# Reading a nanobody interface on a plasmid stabilization protein

The surface this nanobody covers is mostly helical, with a short stretch of strand, and mixes hydrophobic side chains with acidic ones. It belongs to the target, a plasmid stabilization protein from Alphaproteobacteria.

Target sequence: MKRRRIVYAPEAEADLAALYDLIAARASPDIALRFVEQTQDWIEGFDVAAERGARRDDLRPGLRITGFRRRITLAFAVVSDEVRILRIFYAGQDWSALLQGGPPSG

Starting nanobody: QLQLVESGGGLVQAGGSLRLSCTASGSTHAMGWFRQGPGKEREFVASINTNTGAIYYVDSVKGRFTISRDNAKNTLYLQMNSLKSEDTAVYYCAALYFDDHRLYPHWGKGTRVTVSS

Backbone model:
């Protein structure tokens, strides 16, 4: 597979900022920073092998959904030379439970 | 690239005060201070969310340190009162900002604070 360019929608950028804010408030700023970096690193890996996750064409033509560490639901589309990151949702798990389990599991 | 310019470190006796400053060259989502003492890992000290104004402190500095920001000057301050020898460290300004759609931490070069007994 060819390497694709990662393109973020403005809504996805806002989702990243909100993710930081949520985790900083519920845990701490340094924990929030680490998780946001891990999330972004994971997303940037979609430049190869991006055709993954579940297709949800019923919701939006070309839409794909996949999860990260049971906390993140990524909404994205794969179009020609691009992976378009549409939304980054937080799945609503108790963040303090993840802190008790140590680093986010891979 | 975001630039951070720090100042205000120095030598002070225990019980004294210092004020650290950090000016950012562009927009940030959050700013804060971390510190690294001799032989220790870098630790979080304080932060402020640039949009909401939410403020966080590590427990060991609560009541002694005050973080604040001058939005017009894009400058972060840390007022450090009742300083203790345990506060001796290099203090790093940190900023969280967007560049090319990614949310990055950027770090200043650090300013040294030495608290003598």
């Amino acid at each position: 597979m060819k390497r694709r360019r990662i393109v973020y929608a403005p809504e996805a950028e806002a989702d990243l900022a909100a993710l930081y804010d949520l985790i900083a408030a519920r845990a701490s700023p340094d924990i929030a920073l680490r998780f946001v970096e891990q999330t972004q690193d994971w997303i940037e890996g979609f430049d190869v092998a991006a055709e993954r996750g579940a297709r949800r064409d019923d919701l939006r033509p070309g839409l794909r959904i996949t999860g990260f560490r049971r906390r993140i639901t990524l909404a994205f589309a794969v179009v020609s030379d691009e992976v378009r990151i549409l939304r980054i949702f937080y799945a609503g798990q108790d963040w303090s439970a993840l802190l008790q389990g140590g680093p986010p599991s891979g | 690239q975001l630039q951070l310019v720090e100042s205000g470190g120095g030598l002070v006796q225990a019980g004294g005060s210092l004020r650290l400053s950090c000016t950012a060259s562009g927009s940030t989502h959050a700013m804060g201070w971390f510190r690294q003492g001799p032989g220790k890992e870098r630790e979080f000290v304080a932060s402020i969310n640039t949009n909401t104004g939410a403020i966080y402190y590590v427990d060991s500095v609560k009541g002694r340190f005050t973080i604040s920001r001058d939005n017009a000057k894009n400058t972060l301050y840390l007022q450090m009162n009742s300083l203790k020898s345990e506060d001796t460290a290099v203090y790093y300004c940190a900023a969280l900002y967007f560049d090319d759609h990614r949310l990055y931490p950027h770090w200043g070069k650090g300013t040294r604070v030495t608290v003598s007994s």

Every structure and effect on binding described here is computed rather than measured. Residues are numbered sequentially along each chain, not by an antibody scheme. Each variant makes its swaps in the reference, the best binder so far, and they carry forward only if the variant improves on it.

## Leu96Phe + Leu103Phe

Q: Binder Leu96 rests on target Tyr20, while binder Leu103 touches target Val36 and makes a backbone hydrogen bond to Gln40. Is predicted binding better with phenylalanine at both positions, or not?

A: Not. It's worse. The rings keep those contacts, with Phe96 adding target Leu33 and Phe103 adding Tyr20, but binder Ala30 loses Tyr20. The extra bulk may crowd this patch, though neither swap can be blamed alone.

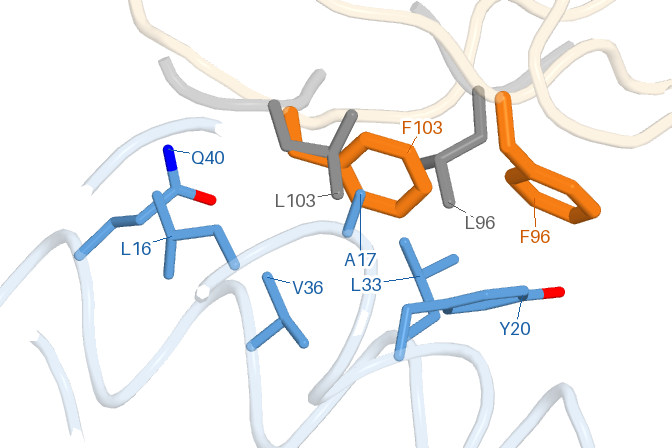
Leu96Phe + Leu103Phe, with old side chains gray, new ones orange, and target residues including Tyr20, Leu33, Val36 and Gln40 blue. These views use one predicted model apiece and draw its polar contacts as dashes; the text follows the consensus of the predictions, so the two can differ.

## Tyr56Val

Q: Binder Tyr56 lies across target Ala24, Ala25 and Pro29. Could valine cost the binder some of its grip?

A: No, the predicted grip stays about as before. Valine reaches only Pro29, which suggests that covering the two alanines adds little. The reference keeps its tyrosine.

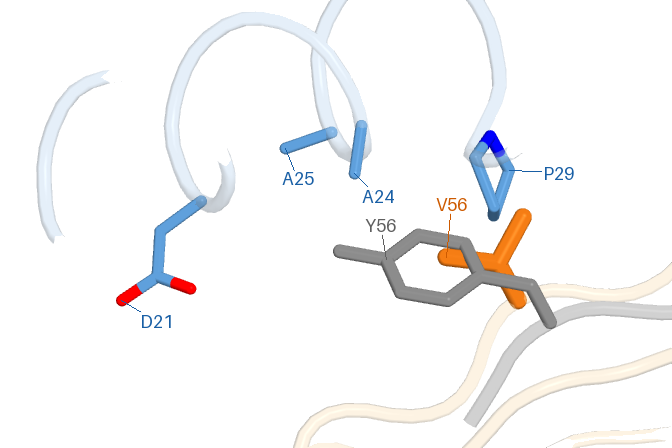
Tyr56Val beside target Asp21, Ala24, Ala25 and Pro29.

## Ala30Phe

Q: Binder Ala30 sits against target Tyr20. Does phenylalanine compromise binding relative to the reference?

A: Yes, it is predicted to compromise it severely. No reliable bound arrangement emerges, so the new contacts are unknown. A space that suits a methyl group probably cannot take a ring.

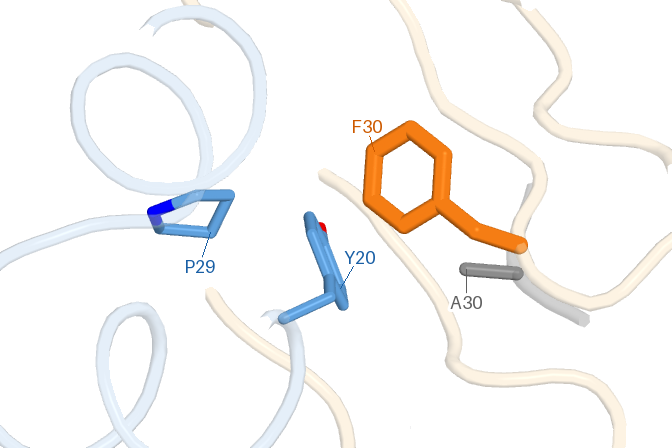
Ala30Phe with target Tyr20 and Pro29.

## Leu103Thr

Q: Binder Leu103 meets target Val36 and has a backbone hydrogen bond to Gln40. Would you expect threonine to destabilise the complex?

A: Yes, the modelled complex is likely destabilised. The backbone bond survives, but the Val36 contact goes and the binder shifts. Its Tyr104 now touches target Gln40, and its Arg102 loses a salt bridge to target Asp41. Threonine seems too short and polar to replace leucine here.

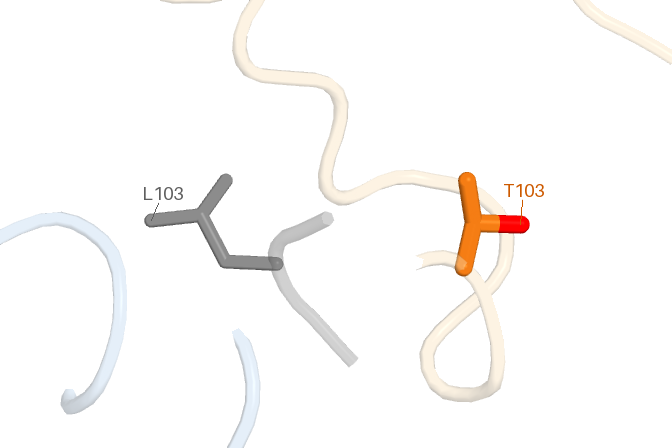
Leu103Thr, with the old binder laid onto the new pose.

## His29Lys

Q: Binder His29 touches target Ala17 and Tyr20 and hydrogen-bonds to Asp21. Is predicted binding better after a swap to lysine, or not?

A: Not. It's far worse, and the binder cannot be placed with confidence. Lysine could in principle pair with aspartate, but a flexible charged chain apparently cannot replace a flat ring that both packs and bonds.

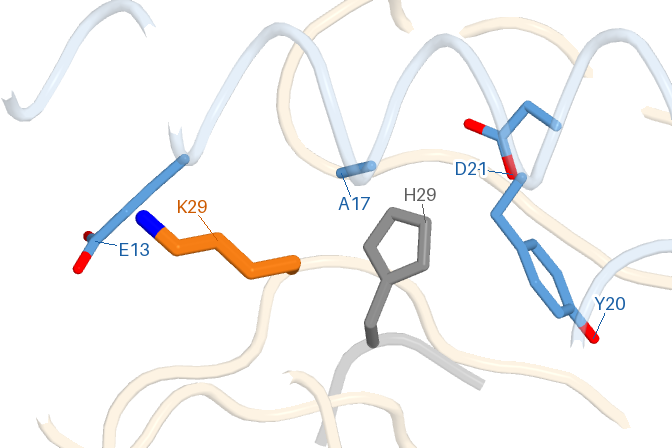
His29Lys among target Glu13, Ala17, Tyr20 and Asp21.

## Leu96Thr + Arg102Ser

Q: Binder Leu96 contacts target Tyr20, and binder Arg102 lies along target Gln40 while forming a salt bridge with Asp41. Could threonine at 96 and serine at 102 cost some grip?

A: Yes, the predicted grip loosens greatly, leaving no trustworthy pose. Both shorter side chains may fail to reach their partners, but their effects cannot be separated.

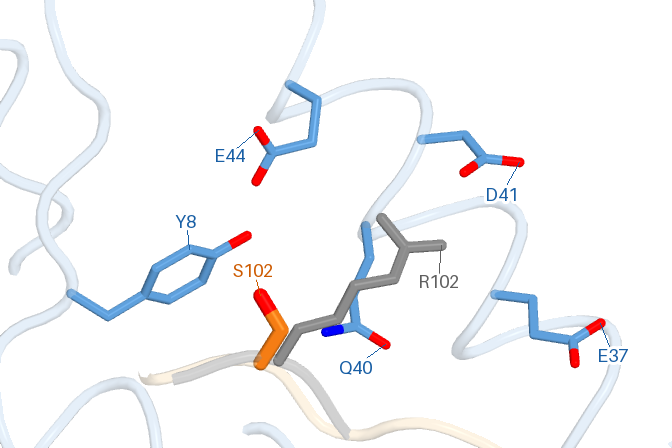
Arg102Ser near target Gln40, Asp41 and Glu44.

## Ala30Trp + Pro105Asn

Q: Binder Ala30 meets target Tyr20, and binder Pro105 rests on target Leu33 and Glu37. Do tryptophan at 30 and asparagine at 105 compromise binding?

A: Yes, computed binding suffers badly. Trp30 touches and hydrogen-bonds to Tyr20, and Asn105 does likewise with Glu37 but leaves Leu33. Binder His29 and His101 lose target Tyr20 and Tyr8, respectively, and the salt bridge to target Asp41 breaks. The new bonds apparently cannot repay this wider disturbance.

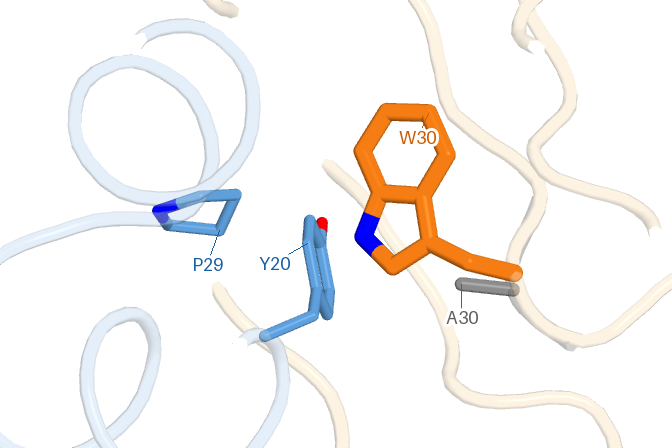
Ala30Trp with target Tyr20 and Pro29.

## Ala30Leu

Q: Would you expect leucine in place of binder Ala30, against target Tyr20, to destabilise the complex?

A: Yes, strong destabilisation is predicted, with no dependable pose to inspect. Leucine fares much like phenylalanine, so the likely problem is size rather than aromatic character.

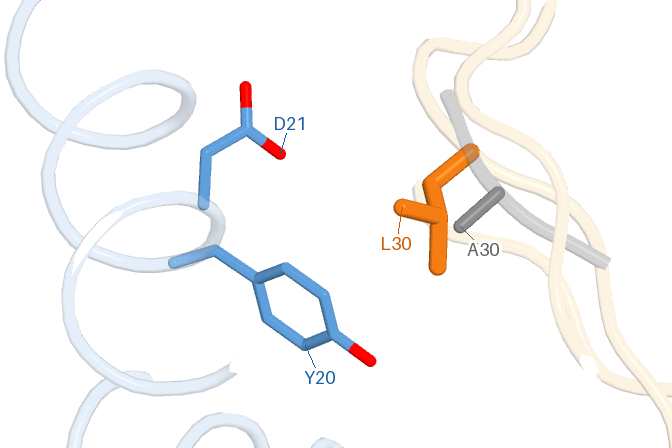
Ala30Leu beside target Tyr20 and Asp21.

## His101Lys

Q: Binder His101 touches target Tyr8 and Glu13, hydrogen-bonding to the latter. Is predicted binding better with lysine, or not?

A: Not. It's worse. Lysine only grazes target Ile6 and Tyr8, while binder His29 loses target Tyr20 and binder Phe98 loses target Ala17. A well-placed bond to Glu13 seems to matter more than a positive charge nearby.

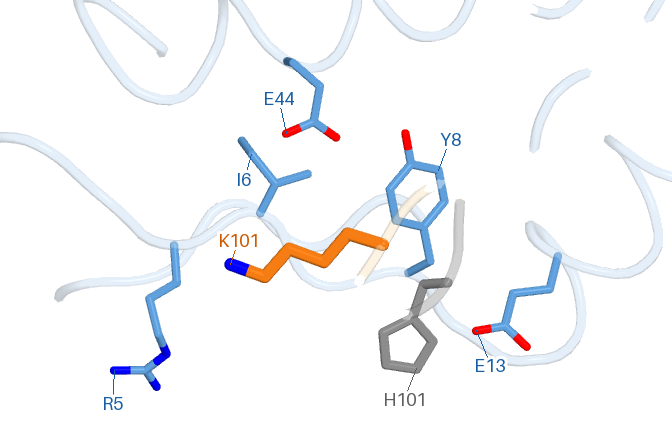
His101Lys near target Ile6, Tyr8 and Glu13.

## Asn49Tyr

Q: Binder Asn49 hydrogen-bonds to target Asp21. Could tyrosine cost the binder some of its hold?

A: Yes, the predicted hold loosens sharply, and the binder's placement becomes uncertain. Tyrosine can donate a hydrogen bond, but its hydroxyl sits beyond a large ring and probably overshoots the aspartate.

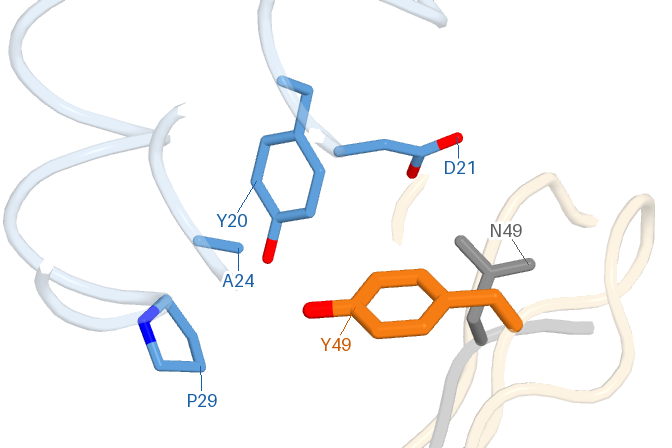
Asn49Tyr with target Tyr20, Asp21, Ala24 and Pro29.

## His29Tyr + Asp100Gly

Q: Binder His29 contacts target Ala17, Tyr20 and Asp21, whereas binder Asp100 has no lasting target partner. Do tyrosine at 29 and glycine at 100 compromise binding relative to the reference?

A: Yes, they compromise predicted binding. Tyr29 keeps Ala17 and the hydrogen bond to Asp21 but loses Tyr20. Gly100 brushes target Glu13, from which binder His101 disengages. Either the larger ring or a more flexible loop could be responsible.

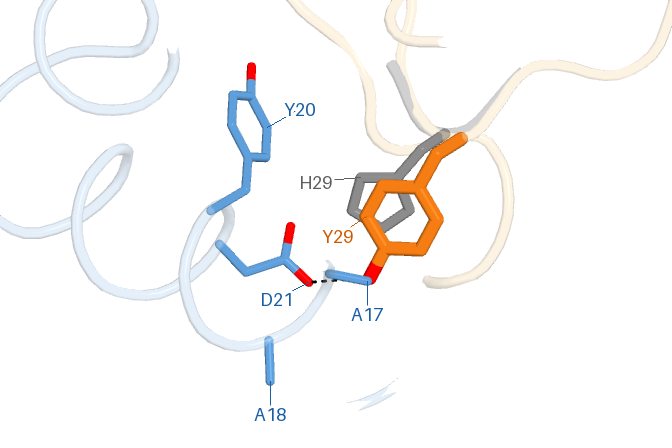
His29Tyr among target Ala17, Ala18, Tyr20 and Asp21.

## His101Arg

Q: Binder His101 leans on target Tyr8 and bonds to Glu13. Would you expect arginine to destabilise the complex?

A: Yes, the modelled complex is likely less stable. Arginine settles against target Ile6 and Tyr8, and the binder moves. Its His29 trades target Ala17, Tyr20 and Asp21 for Glu13, and its Phe34 reaches target Ala24. Like lysine, arginine may be too long to engage Glu13 from here.

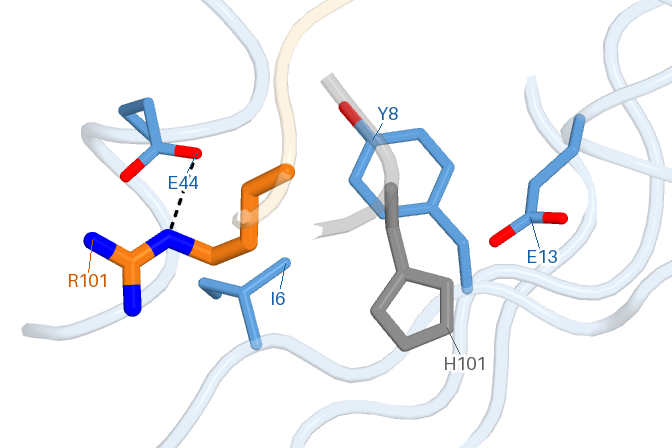
His101Arg with target Ile6, Tyr8, Glu13 and Glu44.

## Arg102His

Q: Binder Arg102 touches target Gln40 and forms a salt bridge with Asp41. Is predicted binding better with histidine, or not?

A: Better, yes, and this variant becomes the reference. His102 contacts target Tyr8 and Glu44, hydrogen-bonding to the glutamate. Binder Leu103 gains target Ala17, and binder Tyr104 gains target Glu37 and Gln40. The compact ring may let the loop sit closer, outweighing the lost salt bridge.

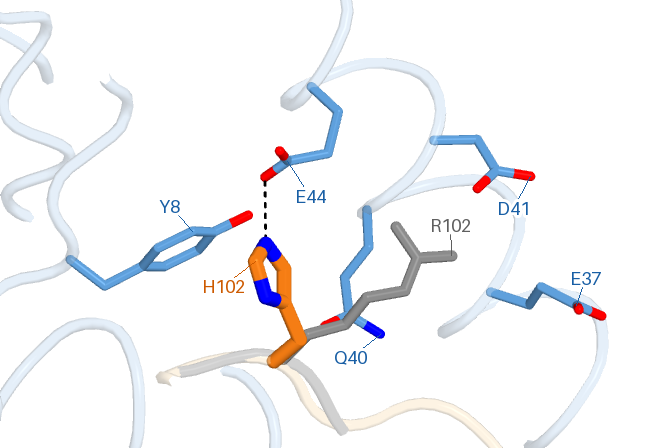
Arg102His near target Tyr8, Gln40, Asp41 and Glu44.

## His101Leu + Tyr104Gln

Q: Binder His101 engages target Tyr8 and Glu13, and binder Tyr104 now touches target Glu37 and Gln40 and hydrogen-bonds to Asp41. Could leucine at 101 and glutamine at 104 cost some grip?

A: Yes, the computed grip is much looser. Leu101 only skims target Ile6, Tyr8 and Glu13, Gln104 finds no stable partner, and binder Leu103 loses target Ala17. Leucine's side chain cannot hydrogen-bond to Glu13, a plausible cause, though both swaps may contribute.

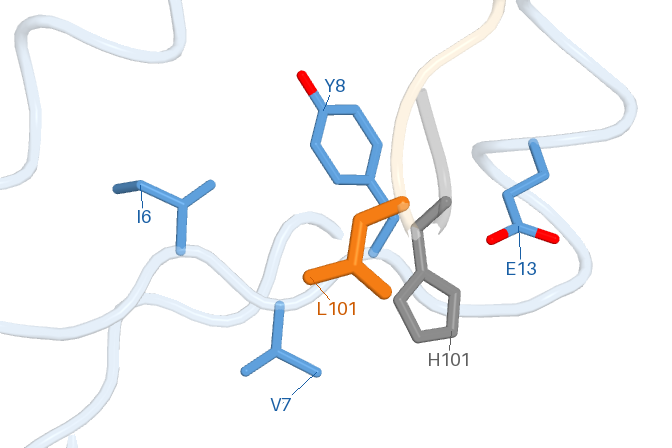
His101Leu beside target Ile6, Val7, Tyr8 and Glu13.

## His101Gln + Tyr104Arg

Q: Glutamine replaces binder His101 at target Tyr8 and Glu13, and arginine replaces binder Tyr104 at target Glu37, Gln40 and Asp41. Does this compromise binding?

A: No, it's a predicted improvement, and both swaps join Arg102His in the reference. Gln101 keeps histidine's contacts, including the Glu13 bond, and adds a hydrogen bond to the backbone of Tyr8. Arg104 makes no persistent target contact. Binder Leu103 regains target Val36, while binder Phe34 and Leu96 lose target Leu33. An amide linking strand and helix is an appealing explanation, but neither swap is tested alone.

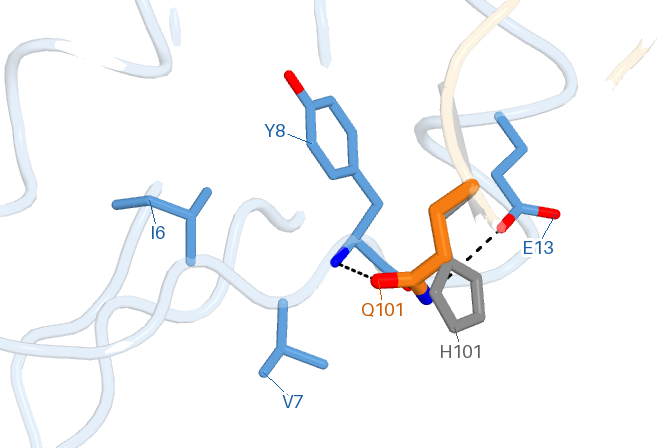
His101Gln beside target Ile6, Val7, Tyr8 and Glu13.

## Leu103Thr

Q: In this reference, binder Leu103 touches target Leu16 and Val36 and keeps its backbone bond to Gln40. Would you expect threonine to destabilise this complex?

A: Yes, the predicted destabilisation is large. Threonine retains Leu16 and the backbone bond, and even adds a hydrogen bond to Gln40, but again loses Val36. Binder Gln101 also loses its hold on target Tyr8 and its packing against Glu13. Leucine probably anchors the surrounding loop.

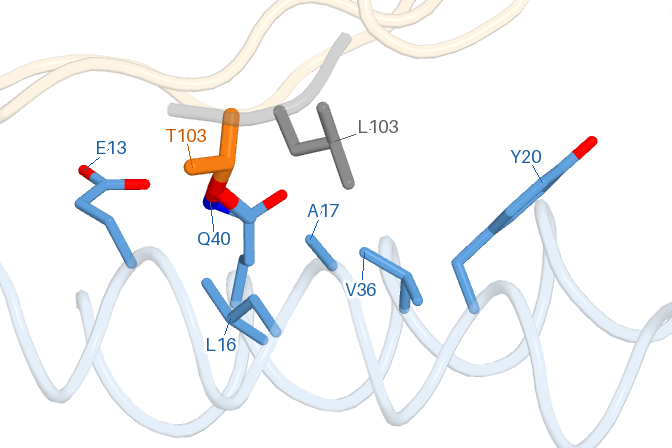
Leu103Thr among target Leu16, Tyr20, Val36 and Gln40.

## Asn49His

Q: Binder Asn49 hydrogen-bonds to target Asp21. Is predicted binding better with histidine, or not?

A: Not better; it is about unchanged, so the reference keeps asparagine. His49 preserves the bond, although binder Ala30 loses target Tyr20. Unlike tyrosine, histidine seems compact enough to put a donor in the same place.

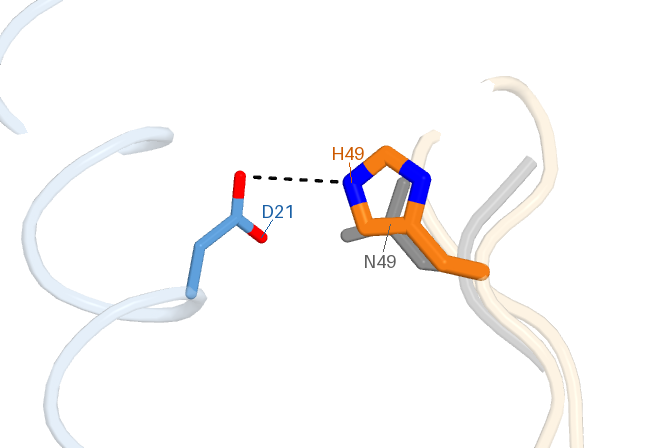
Asn49His with target Asp21.

## The resulting design

The best design carries His101Gln + Arg102His + Tyr104Arg. It is predicted to bind far better than the start, with a confidently modelled interface.

Final sequence: QLQLVESGGGLVQAGGSLRLSCTASGSTHAMGWFRQGPGKEREFVASINTNTGAIYYVDSVKGRFTISRDNAKNTLYLQMNSLKSEDTAVYYCAALYFDDQHLRPHWGKGTRVTVSS

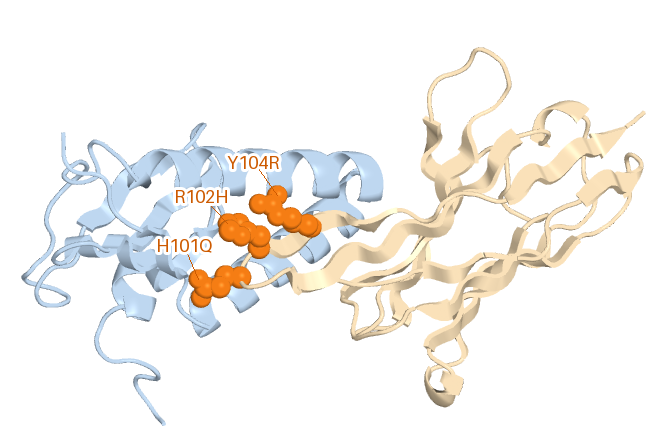
The whole final complex, with the target pale blue, the binder pale orange and the side chains that differ from the start as orange spheres.

## What this target wants from a binder

The predictions favor a closely fitted loop at binder positions 101 to 103. At 101, they favor a medium-sized polar side chain that bonds to target Glu13, with glutamine also reaching the backbone of Tyr8. At 102, histidine suits target Tyr8 and Glu44. At 103, leucine supplies hydrophobic contact with target Leu16 and Val36. Binder Arg104 accompanies these residues, but its own contribution is unresolved.

Around target Tyr20 and Asp21, the predictions favor histidine at binder position 29, a small alanine at 30, leucine at 96 (varied only in paired swaps), and a compact donor such as asparagine or histidine at 49. Position 56 accepts either tyrosine or valine.

They disfavor bulk at 30, tyrosine at 49, threonine at 103, lysine at 29, and lysine or arginine at 101. Although this surface is rich in acidic residues, the placement of a hydrogen bond appears to count for more than added positive charge.